# Design review: an antibody Fv against a Cohaesibacter cytochrome c

## The starting design and its pose

The target is a cytochrome c from Cohaesibacter, possibly a single domain of the full protein.

Target sequence: MPLKRSIFFALCLTLSGAALAHQSVKNPAVKARMDGMVTINAAMKNLAQMAKGAAPYQQTTTDSAFKAIIEQSSKVPELFRSRQDDPVSEALPAIWSDFDVFSNKAKALQQAAEKASSAVTDQASLRSAMRAIGVTCKACHDSYRK

Starting Fv: VH: QVQLQQSGPGLVKPSGTLSLTCAVSGASIDFGYPWSWVRQSPGRGLEWIGGINFIEDTYYSPSLKSRVTMSVDQPKNQFSLHLTSVTAADTAVYYCARAELRHSYWGQGTLVTVSS VL: DIQLTQSPSSLSVSVGDRVTITCRASQANIKYLAWYQQKPGKAPKLLLYAASSLQSGVPSRFSGSGSGTDFTLTISSLQPEDFATYYCQHHDYKWFFGGGTKVEIK

Structure prediction before any mutation:
Amino acid sequence: MPLKRSIFFALCLTLSGAALAHQSVKNPAVKARMDGMVTINAAMKNLAQMAKGAAPYQQTTTDSAFKAIIEQSSKVPELFRSRQDDPVSEALPAIWSDFDVFSNKAKALQQAAEKASSAVTDQASLRSAMRAIGVTCKACHDSYRK
Amino acid sequence: QVQLQQSGPGLVKPSGTLSLTCAVSGASIDFGYPWSWVRQSPGRGLEWIGGINFIEDTYYSPSLKSRVTMSVDQPKNQFSLHLTSVTAADTAVYYCARAELRHSYWGQGTLVTVSS
Amino acid sequence: DIQLTQSPSSLSVSVGDRVTITCRASQANIKYLAWYQQKPGKAPKLLLYAASSLQSGVPSRFSGSGSGTDFTLTISSLQPEDFATYYCQHHDYKWFFGGGTKVEIK
Repeated sequence: MPLKRSIFFALCLTLSGAALAHQSVKNPAVKARMDGMVTINAAMKNLAQMAKGAAPYQQTTTDSAFKAIIEQSSKVPELFRSRQDDPVSEALPAIWSDFDVFSNKAKALQQAAEKASSAVTDQASLRSAMRAIGVTCKACHDSYRK
Repeated sequence: QVQLQQSGPGLVKPSGTLSLTCAVSGASIDFGYPWSWVRQSPGRGLEWIGGINFIEDTYYSPSLKSRVTMSVDQPKNQFSLHLTSVTAADTAVYYCARAELRHSYWGQGTLVTVSS
Repeated sequence: DIQLTQSPSSLSVSVGDRVTITCRASQANIKYLAWYQQKPGKAPKLLLYAASSLQSGVPSRFSGSGSGTDFTLTISSLQPEDFATYYCQHHDYKWFFGGGTKVEIK
């Protein structure tokens, strides 16, 4: 599976095109932001396979995936605190002009993942949690990605 | 570059099943906006058929809901449309598509003719 | 569900004319309103997103506006390449299209 999608969407929510995002990024702060989003996307992909029934539900895999999402989303406000840019970054300036709102949206993702971690015990509850997490990702992405 | 490439037969017999596949390159099928199918009868407007997300939640046009199914093949990065019990009224150009807030991606279109 | 009523259904116009196309939504709070141009044999092309934001590469003669339930696409001075059919769209988890407006040479 090419890395292009995860890089494109993950830059919470800024992502440069495809394989270029992680190879051509020159600013270390921008790279750190993108690496965190890649980790979140990989966890979401693993959860999706169980949610749609393409893999059997496994509680330990699910718990580990949510732990990764919680950890990476908790770092987002600090990773974005300083305005930093890179030619491949898709981050909008609104992140920094409206940083409190941006931070609250990142916290919403973290809170959705924390709720999911405590509540998910089967495929049906996993699907519900992934819808809730998806809403928080989309809300931030619509406001802050080019 | 996100690209959507369609495949599937352009001729289907009445009462048969129309089946189309959309291969996505430049992005993975993931959370976020659904991936959609749209059709356009000759000389007519655009009609949304339905959409599917990465966990296979589906949203179907009410007028087609009883005859439509969709699926995602994540390893192949493809999503598919199946429309059953077709008639001549289903003759149309079919598009796969995705609309994000700031971007729109469309397949090349497939003319599907329903004829004996 | 949302209905988008697009008017007029067709226009007969000349190069240089100002063209106005309206899209009326059956409900308020339209968040994801887009405008598309479609030429025969081609997939629709995005012109404007979020009601008024111009897509990259689209000429500045295209503009969009809207409030509440009423949205407008304007072409300030029609060019020969602008003869096409135009659609409004609301997109979220479900999609709704207007009926289209065919803009033809007079």

All structures here are predictions, and all effects on binding are judged from those models, not measured. Binder residues carry the prefix HC (heavy chain) or LC (light chain), and unprefixed residues belong to the target. Numbering runs sequentially along each chain and follows no antibody scheme.

The Fv sits on a largely helical face of the target. HC F31 in CDR-H1 and HC F54 and I55 in CDR-H2 cover a nonpolar patch formed by target M44, A48, A51, M130 and C137. Beside it, HC D57 forms salt bridges with target R127 and R131, while HC E56 rests against K52.

HC Y33, LC Y32 and LC D92 gather around target K138 and D142. CDR-H3 meets the target's C-terminal end, where HC E100 pairs with R145, HC L101 lies against D142, and HC R102 and H103 hydrogen-bond to the backbone.

Each mutant is built on the best design so far, called the template, and compared with it.

## The rim and the C-terminal contacts

The binder bearing HC A27D/Y105I is predicted to underperform the template. Neither position holds a steady target contact before or after, so the contacts do not explain the loss. The pose does shift, and one or both edits may act indirectly through loop shape.

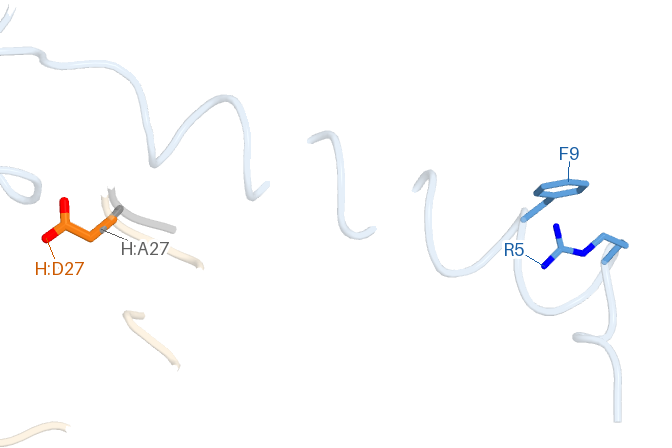
HC A27D is shown with target R5 and F9, with the old side chain in gray, the new one in orange and target residues in blue. In every panel, a dashed line is a polar contact in that particular model; the text follows the consensus of the predictions, so the two can differ.

The affinity of the mutant combining HC R98F and LC D92W probably sinks far below the template's. In the template, HC R98 has no steady contact, while LC D92 forms a salt bridge with target K138. The mutant yields no reliable pose. Trading that acid for a bulky, neutral tryptophan is a plausible cause, but the phenylalanine could also disturb the base of CDR-H3.

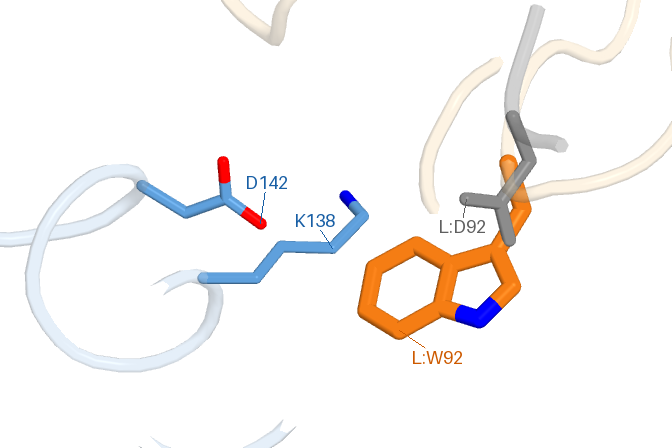
LC D92W is shown with target K138 and D142.

Next comes HC S28R, which diminishes predicted binding. The serine only grazes target F9, and the arginine similarly brushes A10 and L13. Such faint contacts explain little, although added positive charge may be a poor match for a face rich in lysine and arginine.

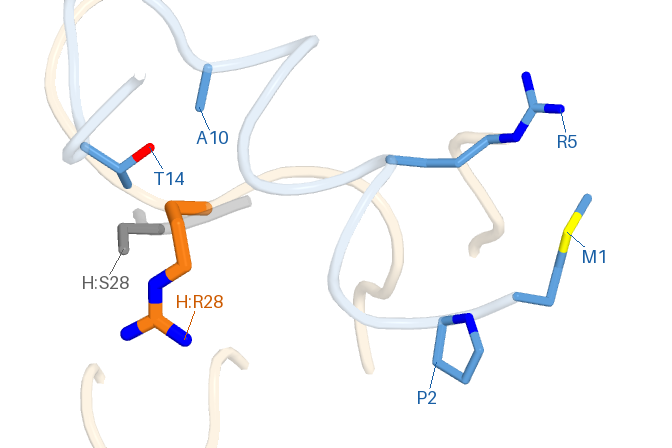
HC S28R is shown with target M1, P2, R5, A10 and T14.

The HC L101F/R102Q mutant's affinity is estimated to be far lower than the template's. HC L101 normally lies against target D142, and HC R102 hydrogen-bonds to the backbone of D142 and R145. After both change, the model cannot place the binder with confidence. The larger ring may crowd the site and the shorter glutamine may fail to reach the backbone, but this mutant cannot separate those effects.

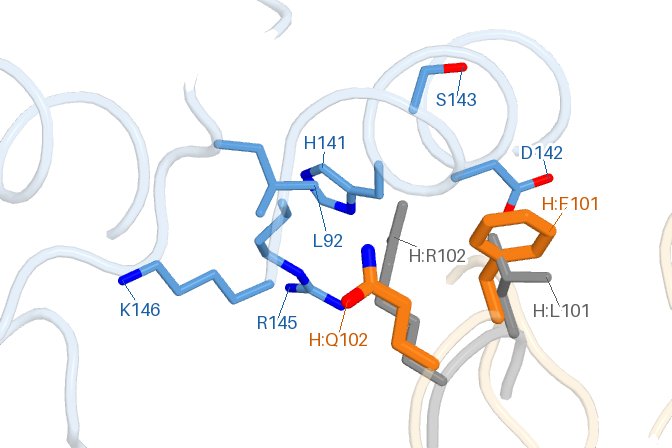
HC L101F and R102Q are shown with target L92, H141, D142, S143, R145 and K146.

With HC L101V in place, the binder is predicted to outperform the template. Valine keeps the contact with target D142, and LC Y93 now settles against K138. LC K31 also comes near K138, a like-charge approach that is apparently tolerated. The smaller side chain may let the light chain sit closer. HC L101V is carried forward as the new template.

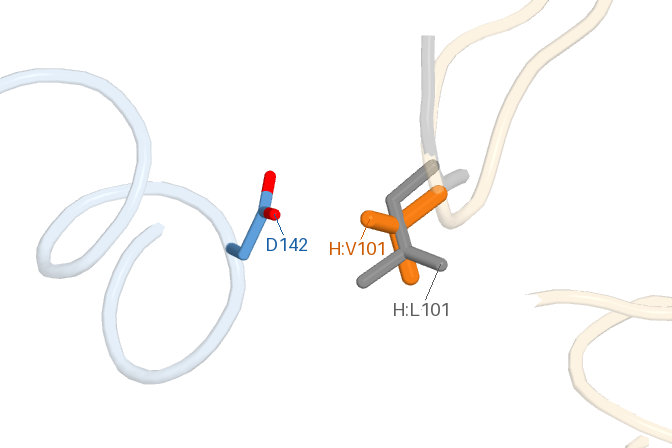
HC L101V is shown with target D142.

## The arginine pair, CDR-H1 and CDR-H3

The binder bearing HC D57K falls far short of the template in the prediction. The aspartate bridges target R127 and R131 and also lies against the R131 side chain. With lysine, no dependable pose emerges. The likely reason is charge reversal, which turns attraction to the arginine pair into repulsion.

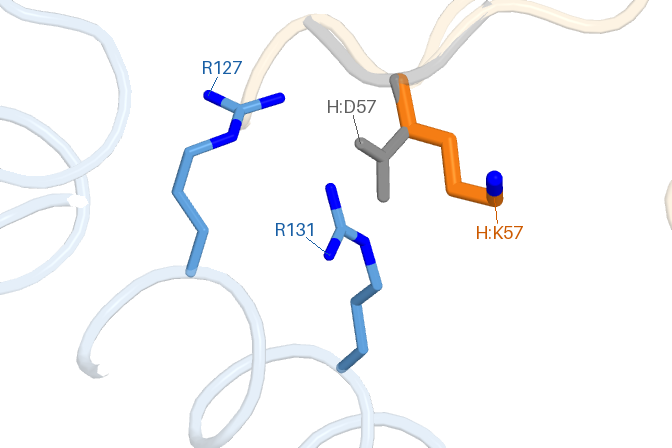
HC D57K, superimposed on the template's pose, is shown with target R127 and R131.

The HC F31S/V101E mutant's affinity probably drops well below the template's. HC F31 covers target M44 and C137 in the template, and HC V101 touches D142. The mutant's position on the target is uncertain. Serine gives up nonpolar coverage, and glutamate would put one acid beside another. Either could hurt, so neither can be assigned the loss.

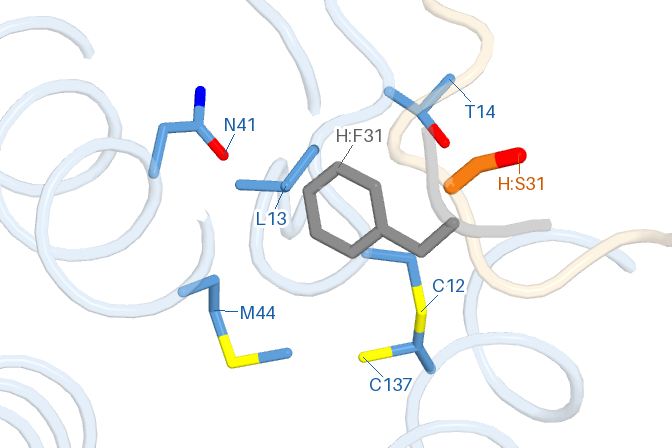
HC F31S is shown with target C12, L13, T14, N41, M44 and C137.

Here HC H103S and LC Y93L are examined together, and they sharply diminish modelled binding. The histidine's faint contact with target K146 disappears, and the leucine fails to keep the tyrosine's contact with K138. An aromatic ring is a good partner for a lysine's long side chain, so the light-chain edit may matter more, though it is not tested alone.

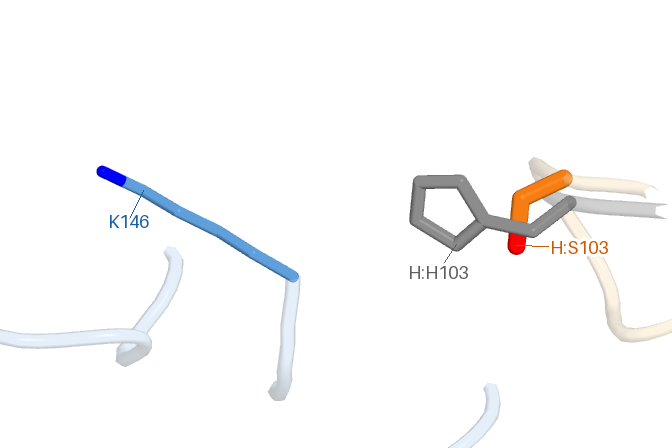
HC H103S is shown with target K146.

The affinity of HC V101H/R102L is estimated to be much lower than the template's, and the complex has no well-defined pose. Histidine puts a larger, polar ring where valine meets target D142. Leucine has no side-chain donors to replace the arginine's hydrogen bonds to the backbone of D142 and R145. As with HC L101F/R102Q, crowding and lost hydrogen bonds are both possible explanations.

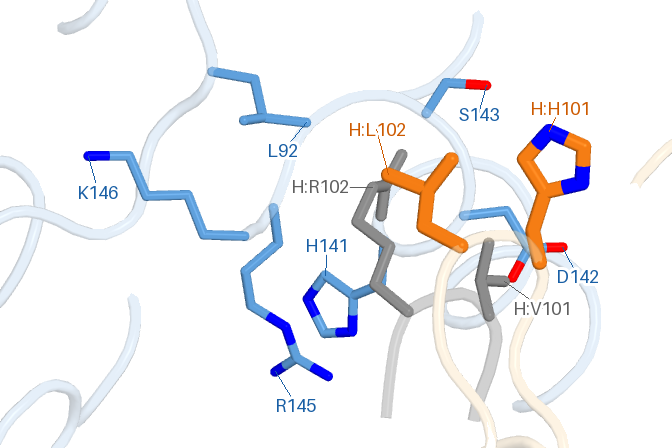
HC V101H and R102L are shown with target L92, H141, D142, S143, R145 and K146.

With HC S28E/G32Y in place, the binder is expected to beat the template. HC S28 only skims target K45, whereas the glutamate forms a salt bridge with it. HC G32 makes no steady contact, whereas the tyrosine lies against target C137, K138 and H141 and hydrogen-bonds to H141 and R145.

The pose shifts, HC Y33 stops resting on target D142, and HC R98 approaches the like-charged R145. The new charge pair and the added aromatic surface plausibly outweigh these costs, though their shares are unknown. Both edits join the template.

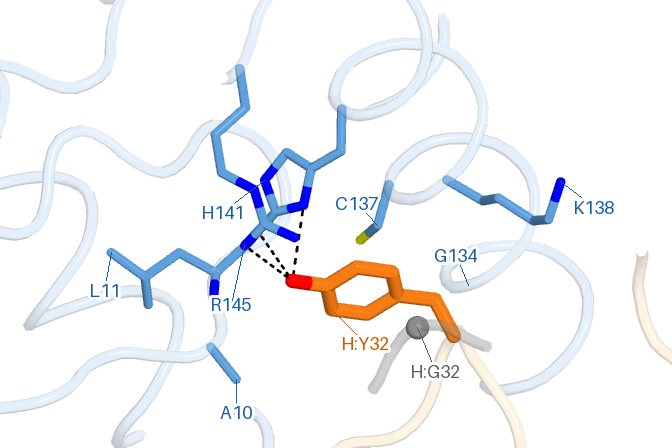
HC G32Y is shown with target A10, L11, G134, C137, K138, H141 and R145.

## CDR-H2 and the target backbone

The binder bearing HC D57S underperforms the template in the model. Serine retains a hydrogen bond to target R131, but the salt bridges to R127 and R131 are gone. The pose moves, and HC Y32 loses its contact with K138 and its hydrogen bonds to H141 and R145. Read alongside HC D57K, this suggests that negative charge matters here, with a neutral residue costing less than a positive one.

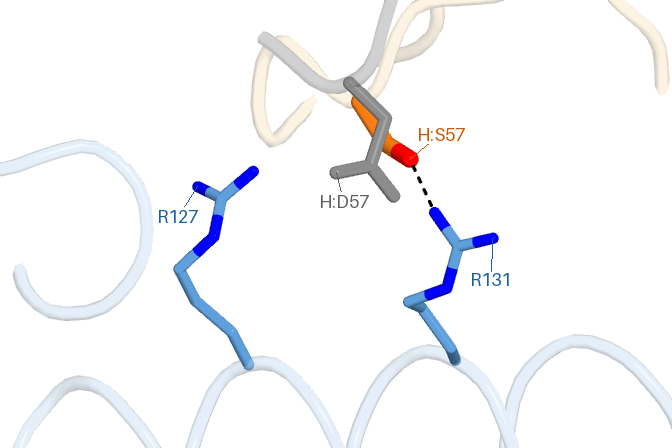
HC D57S is shown with target R127 and R131.

The affinity of the mutant pairing HC I55V with LC Y32R probably falls far below the template's. Valine keeps the contacts with target A48 and M130 and the backbone hydrogen bond to R127, but no longer reaches A51. In the light chain, the tyrosine lies against D142 and hydrogen-bonds to it. The arginine forms a salt bridge there instead, but also brings positive charge close to K138.

Elsewhere, HC Y32 loses its hold on target K138 and its hydrogen bond to H141, and HC H103 loses a hydrogen bond to the K146 backbone. Thinner packing and repulsion may both contribute. Gaining a salt bridge does not guarantee a better prediction.

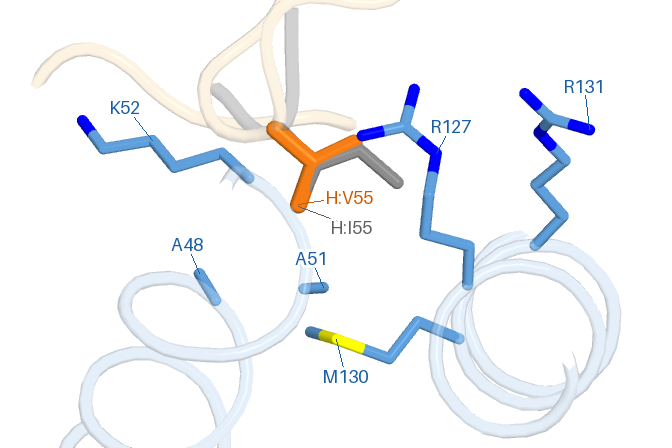
HC I55V is shown with target A48, A51, K52, R127, M130 and R131.

HC R102Q is now examined alone, and it weakens predicted binding. Glutamine still touches target K146 but makes neither of the arginine's hydrogen bonds to the backbone of D142 and R145. As the pose shifts, HC Y33 returns to D142 and HC R98 moves away from R145, while HC Y32 loses its hydrogen bond to R145. The arginine's reach and donor groups appear useful here. The loss is milder than with HC L101F/R102Q, which hints that the phenylalanine also costs something, although the templates differ.

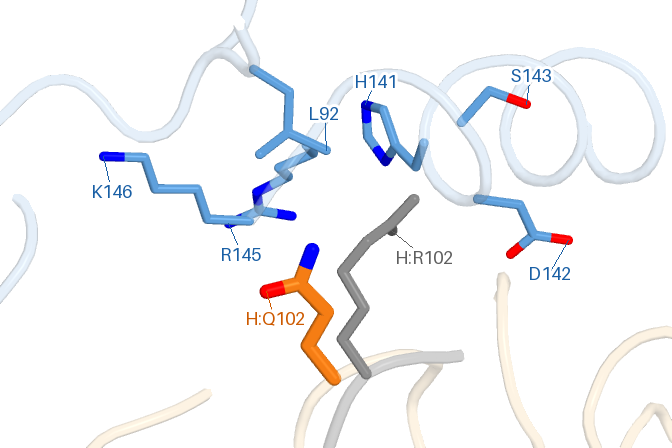
HC R102Q is shown with target L92, H141, D142, S143, R145 and K146.

## The nonpolar patch

The HC D30F/F31S mutant's affinity is estimated to be higher than the template's. HC D30 has no steady contact, but the phenylalanine replacing it lies against target M44 and K45. HC F31 covers M44 and G134, and the serine replacing it makes no lasting contact. In effect, the aromatic ring moves one position along the loop.

In the shifted pose, HC Y32 gains contact with target M44, and HC Y33 rests on D142 and hydrogen-bonds to its backbone. HC Y32 gives up its hydrogen bonds to H141 and R145, and HC Q74 loses one to Q49, so those bonds seem dispensable. The contrast with HC F31S/V101E suggests that serine is acceptable when other rings cover M44. Both edits are carried forward.

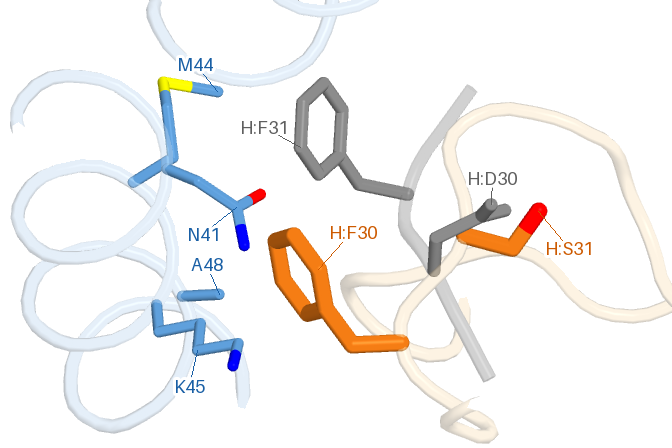
HC D30F and F31S are shown with target N41, M44, K45 and A48, with the earlier binder superimposed on the mutant's pose.

With HC I55K/R102K in place, the binder is predicted to trail the template by a wide margin, and no trustworthy pose is found. HC I55 sits on target A48, A51 and M130, so lysine would bring a charge into a nonpolar site near R127. HC R102 touches target L92 and hydrogen-bonds to the backbone of H141, D142 and R145. Lysine keeps its charge but lacks the broad guanidinium group suited to that network. Either edit could account for the loss.

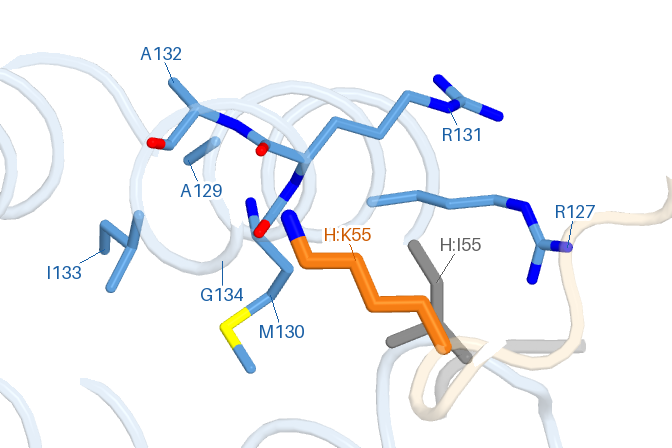
HC I55K, superimposed on the template's pose, is shown with target R127, A129, M130, R131, A132, I133 and G134.

## What this target wants

The best design carries HC S28E/D30F/F31S/G32Y/L101V and an unchanged light chain. It is predicted to bind far better than the starting Fv, with a confidently modelled interface.

Final Fv: VH: QVQLQQSGPGLVKPSGTLSLTCAVSGAEIFSYYPWSWVRQSPGRGLEWIGGINFIEDTYYSPSLKSRVTMSVDQPKNQFSLHLTSVTAADTAVYYCARAEVRHSYWGQGTLVTVSS VL: DIQLTQSPSSLSVSVGDRVTITCRASQANIKYLAWYQQKPGKAPKLLLYAASSLQSGVPSRFSGSGSGTDFTLTISSLQPEDFATYYCQHHDYKWFFGGGTKVEIK

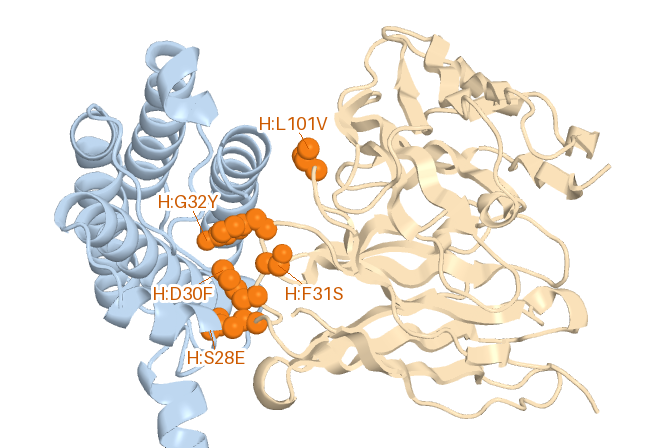
The whole final complex is shown with the target in pale blue, the binder in pale orange and the side chains that differ from the start as orange spheres.

The predictions favor a nonpolar center flanked by acids. The aromatic rings of HC F30, Y32 and F54 cover target M44, with HC Y32 extending across C137, K138 and H141, while HC I55 reaches A48, A51 and M130. Around them, HC D57 pairs with target R127 and R131, HC E28 with K45, HC E56 with K52, and LC D92 with K138.

Around target K138 and D142, the models favor keeping the tyrosines HC Y33, LC Y32 and LC Y93. A compact valine suits HC 101, and an arginine at HC 102 suits the target backbone near the C-terminus. Single edits directly support HC D57, V101 and R102, whereas the other preferences rest on paired edits or on contacts alone.

The predictions argue against removing or reversing the charge at HC 57, replacing the arginine at HC 102, or adding one at HC 28. Less certainly, they disfavor large or acidic residues at HC 101, shorter or charged ones at HC 55, and positive charge at LC 32 beside target K138.